A binder for this site on a GWxTD domain-containing protein from a Gemmatimonadota bacterium has to reconcile two kinds of chemistry. Acidic and basic side chains lie close together and need polar partners, while neighbouring strands and loops offer nonpolar surface to cover. None of the binders described here has been made or assayed; all structures and binding effects are computed.

Target sequence: MKQRVARALLVLSALSRAAAAQRQVSQVRDRFADLPEARLDSLYGPLLYLMHPDERGVYPALSVSGKRDYLRRFWARRDPSPTTPQNEVEDGFYARVSEANRRFHEGGAGAIPGWRTDRGRIFISYGPPDDVLSRPQLGPTLPYEVWKYTRGRGRTVRKFCFVDLTRFGNYVLVYAADAAEASQPSWRQLLGREAYEQVLRF

Starting minibinder, 73 residues: MSDREASVAYLRKVYDRRFGPPNPLEDRLFDLLEDPDSDPAEIAAVLEEIRARLDPDRARFARTAVAMVEKVS

Predicted starting complex, target first:
């Protein structure tokens, strides 16, 4: 009995995986088709990082079909290759969102999705860093990470320091060597002398 | 804007990105933190109410906000 049940479960599991693979192919072509409102909303949230202020506030009041059309139009306006089925900018953005959610979620049971965290936000905006300095749990110094970006046009160096303010894995951006991001006004005091000197040297 | 006001404004942005619109208790906490003359006992009472009524992640961030303002004040 147990072996026959185990074989039946393996067959059902394989059929389940095949059905999931088929749905994945459909979503790649038009990832917004047939999605329920909650899933559309999860794909909308990270777009706040790309929006012009005039675009904000329109989406939440829309019907489900309006939300779907909004997302389609948002990405259609940003398609660098409109003659192909793939929108490489859209695909790249959601790949970064997916990676951020996998790597940088916070809170109990991942209750804070990675795209909402500061590490996730910087990862989505700037991609993977070229170098990372990590200082987990050091005596009186709060845990911190420094992300450094050295590649790109103009040879501009960007650097971001995230501090685990709660000591429970809640990394908050406190220092940015980049004009687009503000630093916490007292970030040196938050880190303490040894740590902030390490951040500046890195 | 004072360094305290700037620090609390910074925390509101961090909080909003994590959790979205604040609960009225969290708004009350931030208002108390902006005012350097606030009674520490009132801050502690609001923190306890947040702990009792809101989820654990929000409660943890609320304690962190108080600790950060105290450290930089």
């Amino acid at each position: 009995m147990k072996q026959r049940v185990a074989r039946a479960l393996l067959v059902l599991s394989a059929l389940s995986r095949a059905a999931a693979a088929q749905r994945q192919v459909s979503q790649v072509r038009d990832r917004f088709a047939d999605l329920p409102e909650a899933r559309l909303d999860s794909l909308y949230g990270p777009l706040l990082y790309l929006m012009h202020p005039d675009e904000r506030g329109v989406y939440p009041a829309l019907s489900v079909s309006g939300k779907r059309d909004y997302l389609r139009r948002f990405w259609a306006r940003r398609d660098p290759s409109p003659t192909t089925p793939q929108n490489e900018v859209e695909d790249g953005f959601y790949a970064r969102v997916s990676e951020a959610n996998r790597r940088f979620h916070e809170g109990g049971a991942g209750a804070i999705p990675g795209w909402r965290t500061d590490r996730g936000r910087i990862f989505i905006s700037y991609g993977p860093p070229d170098d990372v300095l990590s200082r987990p749990q050091l005596g009186p110094t709060l845990p911190y990470e420094v992300w450094k970006y050295t590649r790109g046009r103009g040879r501009t160096v960007r650097k971001f320091c995230f501090v685990d303010l709660t000591r429970f894995g809640n990394y908050v951006l406190v220092y940015a060597a980049d004009a687009a991001e503000a630093s916490q006004p007292s970030w040196r005091q938050l880190l303490g002398r040894e740590a902030y000197e390490q951040v500046l040297r890195f | 804007m004072s360094d305290r006001e700037a620090s609390v404004a910074y925390l509101r942005k961090v909080y909003d990105r994590r959790f979205g619109p604040p609960n009225p208790l969290e708004d009350r906490l931030f208002d108390l933190l902006e005012d350097p003359d606030s009674d520490p006992a009132e801050i502690a009472a609001v923190l306890e109410e947040i702990r009792a009524r809101l989820d654990p992640d929000r409660a943890r961030f609320a304690r962190t906000a108080v600790a950060m303002v105290e450290k930089v004040s």

The binder approaches through helices 1 and 4. Each step edits the binder's running best, initially the starting design, and is compared with it.

In step 1, R18I + R60I is predicted to make the binder bind far worse. R18, on helix 1, forms salt bridges with target E106 and D118, touches I112 and hydrogen-bonds to the Y171 backbone. R60, on helix 4, lies against target T166 and F168. The variant cannot be placed reliably. Isoleucine offers neither charge nor side-chain hydrogen bonds, a plausible cause, though the two edits cannot be separated.

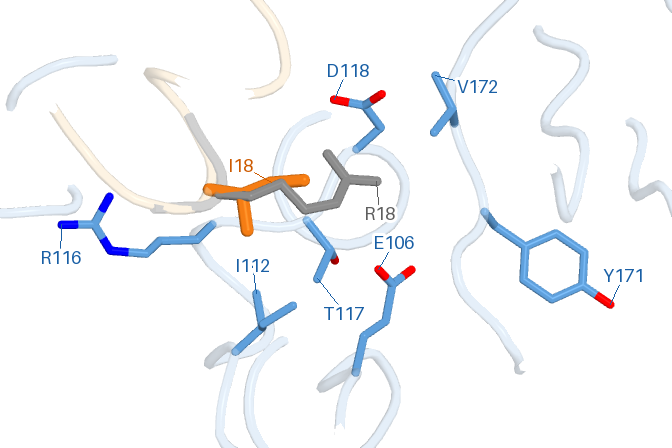
R18I laid onto the earlier pose near target E106, I112 and D118, with the old side chain gray, the new one orange and target residues blue. The close-ups each come from a single predicted structure, whose polar contacts are dashed; the text follows the consensus of the predictions, so the two can differ.

In step 2, the computed effect of Y10E + R18E is to reduce binding greatly. Y10, on helix 1, hydrogen-bonds to the target's L173 backbone and rests against S183 and Q184. Again no dependable complex emerges. The pair removes an aromatic ring and puts a negative charge where R18 faces two acids, either of which could be costly.

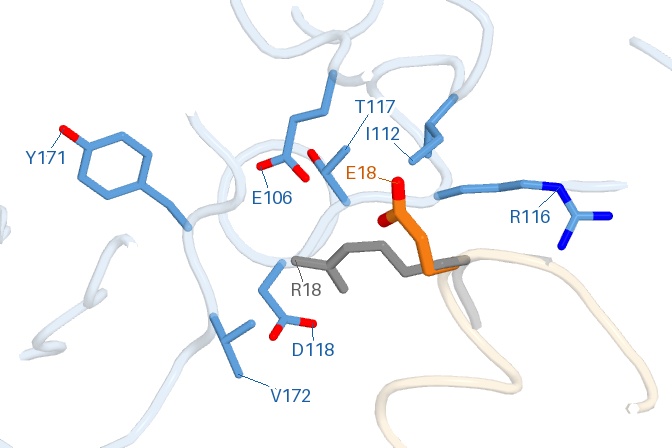
R18E laid onto the earlier pose near target E106, D118 and Y171.

In step 3, the V72F variant shows essentially unchanged predicted binding. At the end of helix 4, phenylalanine keeps valine's contacts with target S186 and L190 and adds Q189, while binder K71 loses its hold on L190. Gain and loss may cancel, and valine stays.

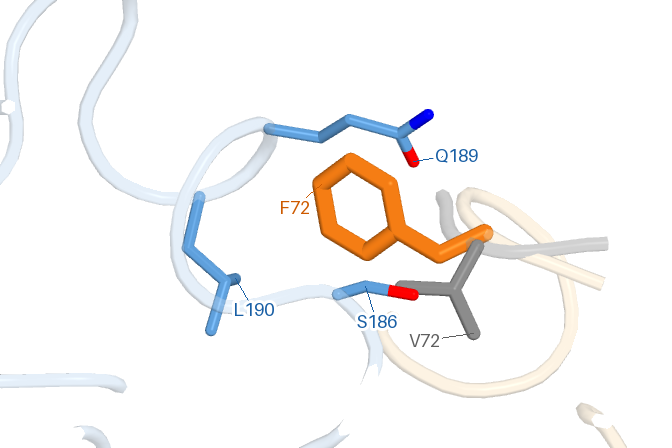
V72F beside target S186, Q189 and L190.

In step 4, with R60N + F61T, modelled binding deteriorates. The shorter N60 gives up target T166 and F168 and only grazes N170. F61 covers target N170 and V172, whereas T61 merely brushes I112. Binder R18 also loses I112 and its D118 salt bridge, although R17 gains target Y49. Shrinking both side chains probably leaves this face underfilled.

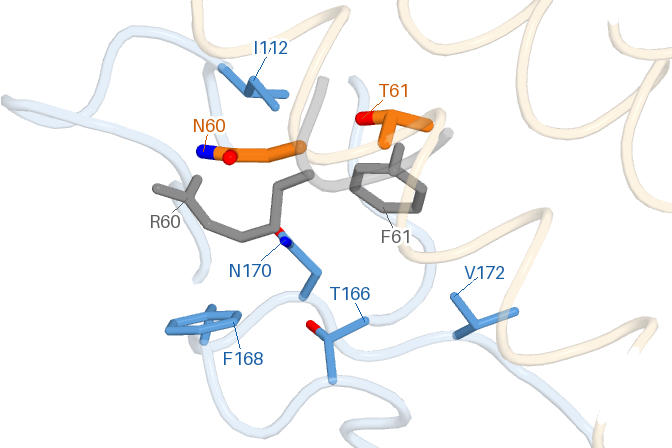
R60N + F61T near target I112, T166, F168, N170 and V172.

In step 5, Y10H + R17W is expected to make the binder bind much worse. R17, on helix 1, forms a salt bridge with target D118 and a backbone hydrogen bond to R116, and lies against the like-charged R121. The variant has no well-defined placement, so the missing charge and the smaller ring at position 10 both remain suspects. The starting design is still the running best.

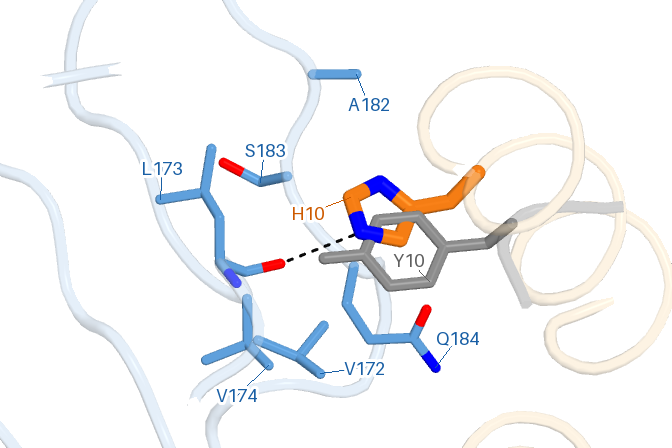
Y10H near target L173, S183 and Q184.

In step 6, V14E improves predicted binding greatly. On helix 1, a nonpolar contact with target V172 gives way to a carboxylate near target D118, which would ordinarily be unfavorable. However, the binder settles into a different position. Y10 gains target P185, and binder D57 meets target R116 in a salt bridge, while R17 loses its backbone bond to R116 and R18 loses E106 and I112. The benefit may come from this rearrangement, since E14's own contacts do not explain it. V14E is carried forward.

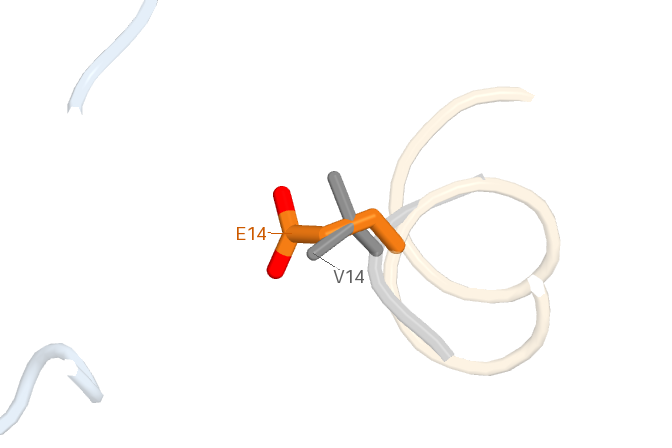
V14E with the old binder laid onto the new pose, where no target residue is close enough to be drawn.

In step 7, the D57E variant shows far poorer computed binding. On helix 4, both acids touch target I112 and R116 and form a salt bridge with the latter. Glutamate is just one methylene longer, and the contacts do not account for the loss. D57 stays.

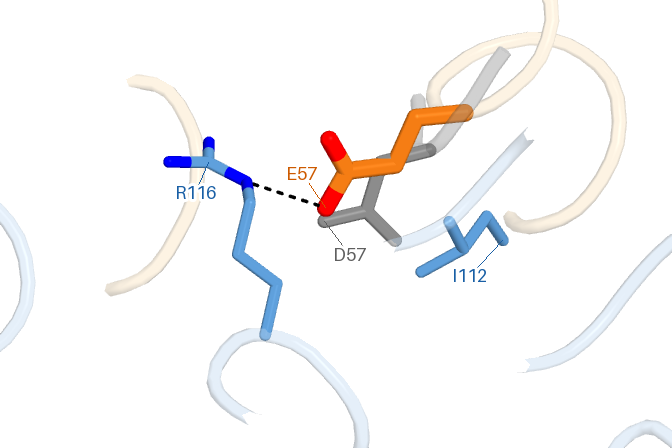
D57E beside target I112 and R116.

In step 8, for S7A + R17H, predicted binding falls sharply. Alanine lacks the hydroxyl with which S7, on helix 1, bonds to target Q184, and finds no lasting partner. The shorter, mostly neutral H17 leaves target D118 and R121 and only skims target R56. Either lost polar interaction could be responsible, and the pair is dropped.

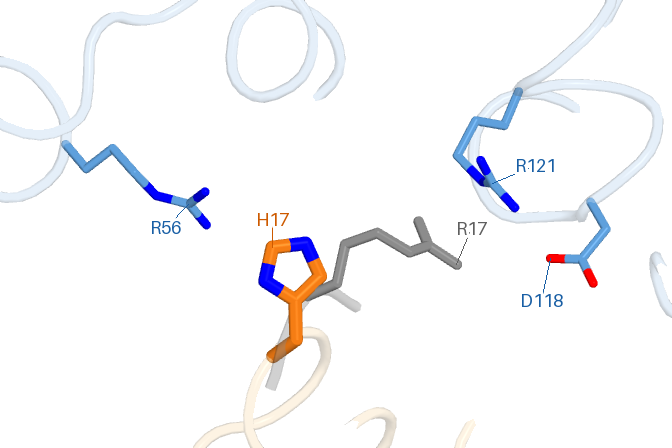
R17H near target R56, D118 and R121.

In step 9, A6Y + P56A makes the binder bind far worse in the model. A6, on helix 1, sits against target P185, and binder P56, on helix 4, lightly touches target A111 and I112. No trustworthy complex is obtained. Tyrosine may crowd P185, or removing proline may alter the local backbone; neither edit is kept.

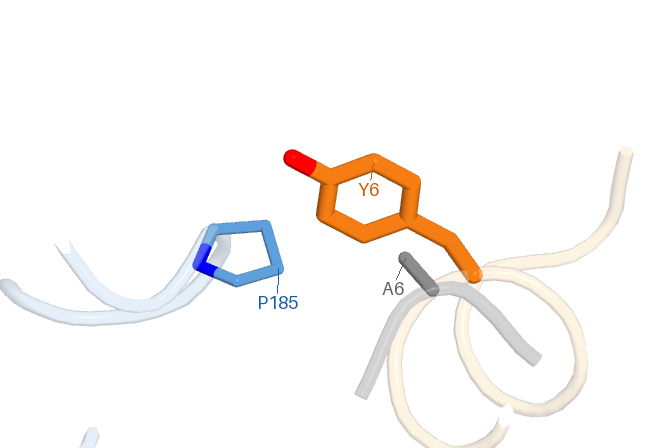
A6Y laid onto the earlier pose beside target P185.

In step 10, the expected effect of Y10W + F61W is to improve binding. W10 keeps tyrosine's contacts with target Q184 and P185, and W61 retains V172 while extending to D118. Binder V72 gains a backbone hydrogen bond to target Q189, and K71 loses L142. The broader indole rings probably cover more surface, though neither can be credited alone. Both enter the running best.

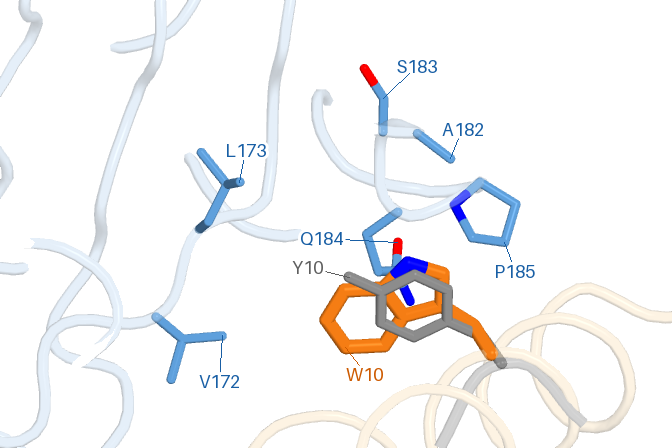
Y10W near target V172, S183, Q184 and P185.

In step 11, the R18Y + S73Q variant shows poorer predicted binding. Y18 still bonds to target R116 and both touches and hydrogen-bonds to D118 and R121, but cannot form arginine's salt bridge. Binder R17 also loses its D118 bridge and W61 loses V172, although W10 gains bonds to the target backbone at A182 and S183. The terminal Q73 gives up serine's faint contact with target Q189. Neutral hydrogen bonds seem a poor substitute for charge pairing, and both edits are discarded.

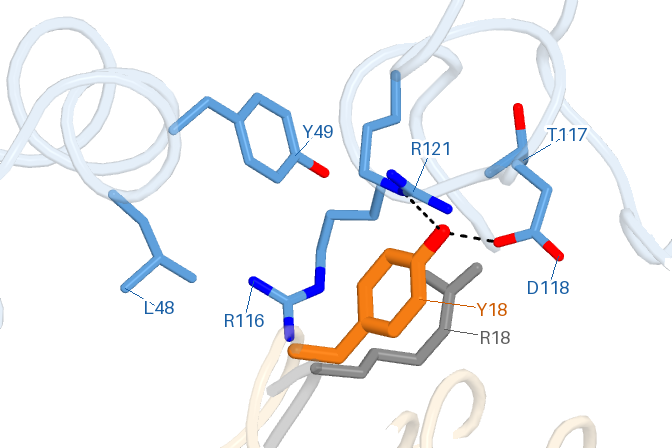
R18Y near target R116, D118 and R121.

In step 12, with T64S, computed binding stays about the same. Both hydroxyls hydrogen-bond from helix 4 to target N170, and binder W10 picks up S183. Threonine's methyl group appears dispensable, but without a gain T64 stays.

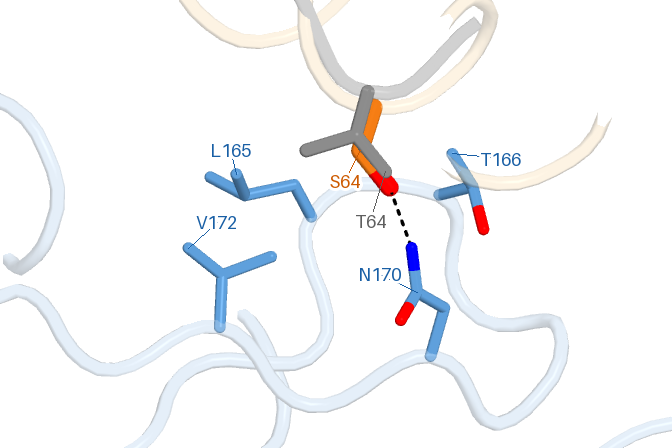
T64S near target L165, T166 and N170.

In step 13, R60F + R63Q makes little difference to predicted binding. R60 now forms a salt bridge with target E106 and touches I112; F60 forfeits the bridge, keeps I112 and adds G107. Nearby, Q63 grazes target T166, as arginine does, and also F168. Nonpolar contact may compensate for the charge. The running best is unchanged.

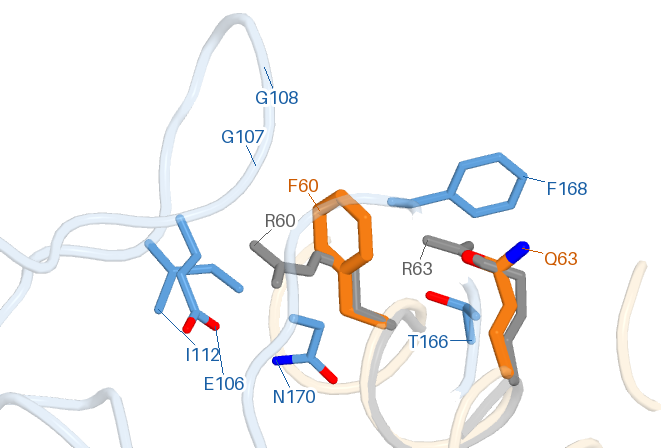
R60F + R63Q near target E106, G107, I112, T166 and F168.

In step 14, D57E + T64S improves modelled binding. E57 keeps target I112 and the R116 salt bridge, and S64 keeps its bond to N170. The changes lie elsewhere: W10 gains target V172, W61 gains I112 and R18 gains a backbone hydrogen bond to R116, while R60 loses its E106 bridge. Alone, T64S is neutral, and D57E is strongly unfavorable before the tryptophans are present. The benefit therefore seems to depend on context, whether the tryptophans, the serine or both. The pair is carried forward.

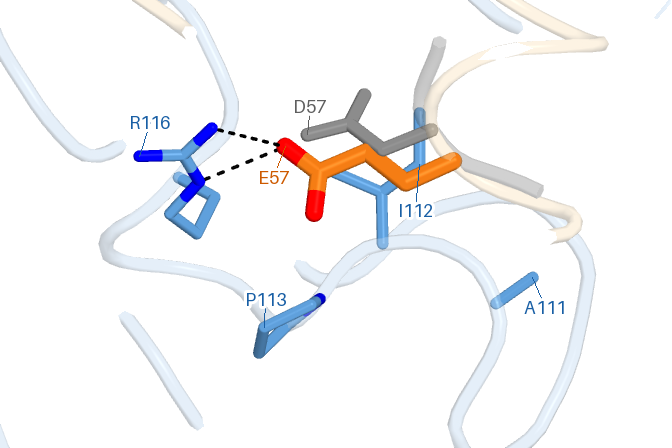
D57E near target A111, I112, P113 and R116.

In step 15, the A6L + M68Y variant shows much poorer predicted binding. L6 loses alanine's contact with target P185, and Y68, on helix 4, keeps methionine's L165 and L190 but loses Q184. The binder moves, breaking the S7 bond to target Q184, the W10 contact with P185 and the R18 backbone bond to R116. New contacts from W10, E14 and R17 to target V174, V172 and R116, respectively, do not compensate. Added bulk at either position may displace the helices, and neither edit is kept.

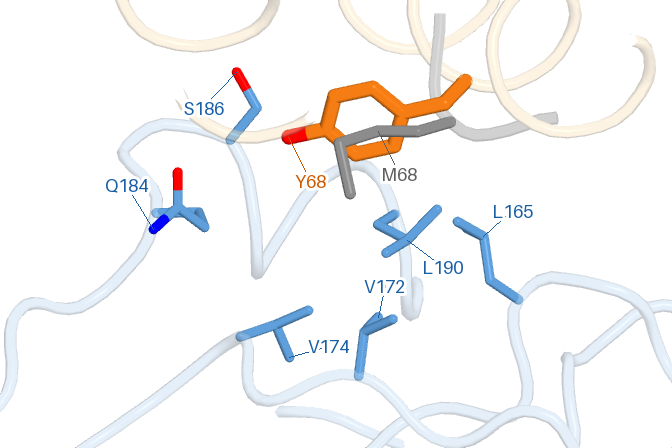
M68Y near target L165, Q184 and L190.

In step 16, for R18M, binding is expected to deteriorate. Methionine preserves the backbone hydrogen bond to target R116 but not the D118 salt bridge. W10 also loses target V172, and W61 loses I112 and D118. This single edit suggests that arginine's charged tip helps seat both helices, and R18 stays.

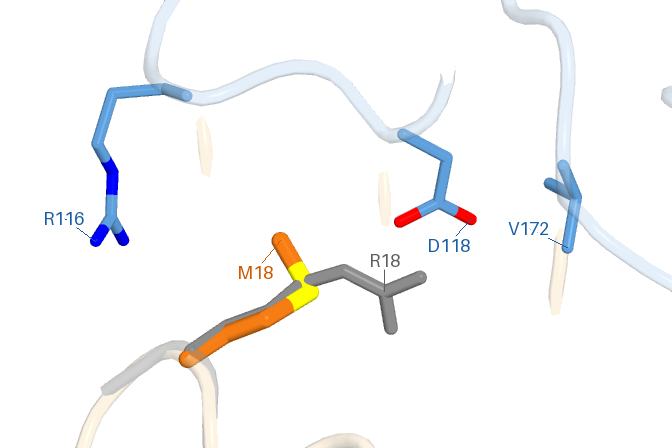
R18M near target R116, D118 and V172.

In step 17, D3G + R60L leaves predicted binding about the same. D3, early in helix 1, only skims target S186 and Q189, and G3 skims just S186. L60 keeps target I112 but gives up G107 and a hydrogen bond to the F168 backbone, while W10 gains one to the S183 backbone. Both positions appear tolerant, and neither edit is adopted.

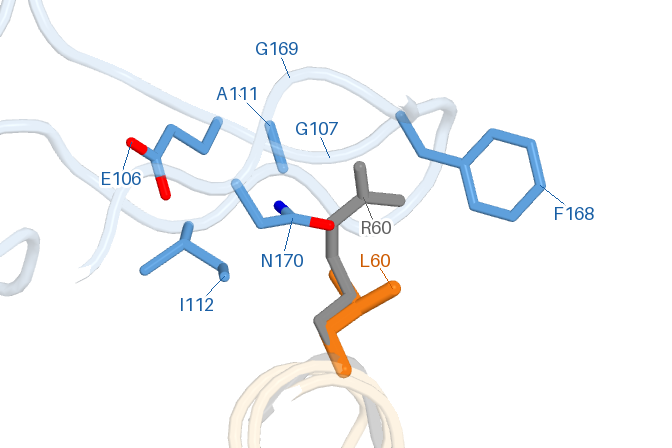
R60L near target G107, I112 and F168.

The overall best is the step 14 design, V14E + Y10W + F61W + D57E + T64S. It has a confidently modelled interface and is predicted to bind far better than the start.

Final sequence: MSDREASVAWLRKEYDRRFGPPNPLEDRLFDLLEDPDSDPAEIAAVLEEIRARLDPERARWARSAVAMVEKVS

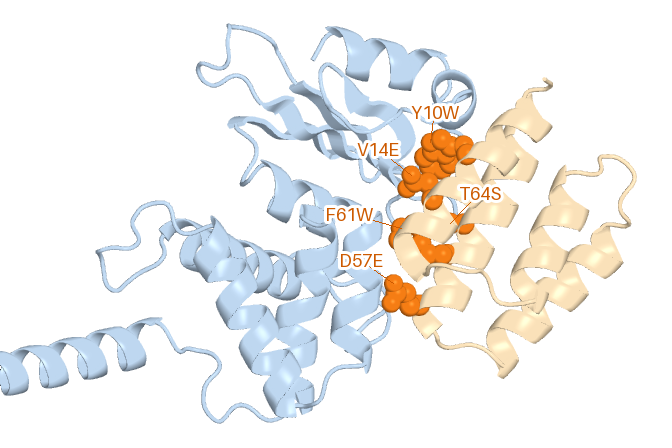
The whole final complex, with the target pale blue, the binder pale orange and side chains that differ from the start as orange spheres.

The predictions favor a binder that pairs with the target's charges and covers the adjacent surface with large rings. Arginines at binder positions 17 and 18 meet target D118, and every variant replacing either fares worse, although only R18 is tested alone. An acid at 57 meets target R116, with the preferred length depending on context. Glutamate at 14 is favored over valine, apparently through the binder's overall placement. Tryptophans at 10 and 61, favored as a pair, flank target V172 and reach P185 and I112, respectively.

Around this core, the models favor keeping small hydroxyls at binder positions 7 and 64 for target Q184 and N170, alanine at 6 against P185, and methionine at 68 against L165, Q184 and L190. Binder K71 and V72 complete the contact with target Q189 and L190. Positions 3, 63 and 72 tolerate the changes tried, and 60 accepts phenylalanine or leucine. The predictions argue against removing positive charge at 17 or 18 and, on the evidence of paired edits only, against shrinking the rings at 10 or 61 or adding bulk at 6 or 68.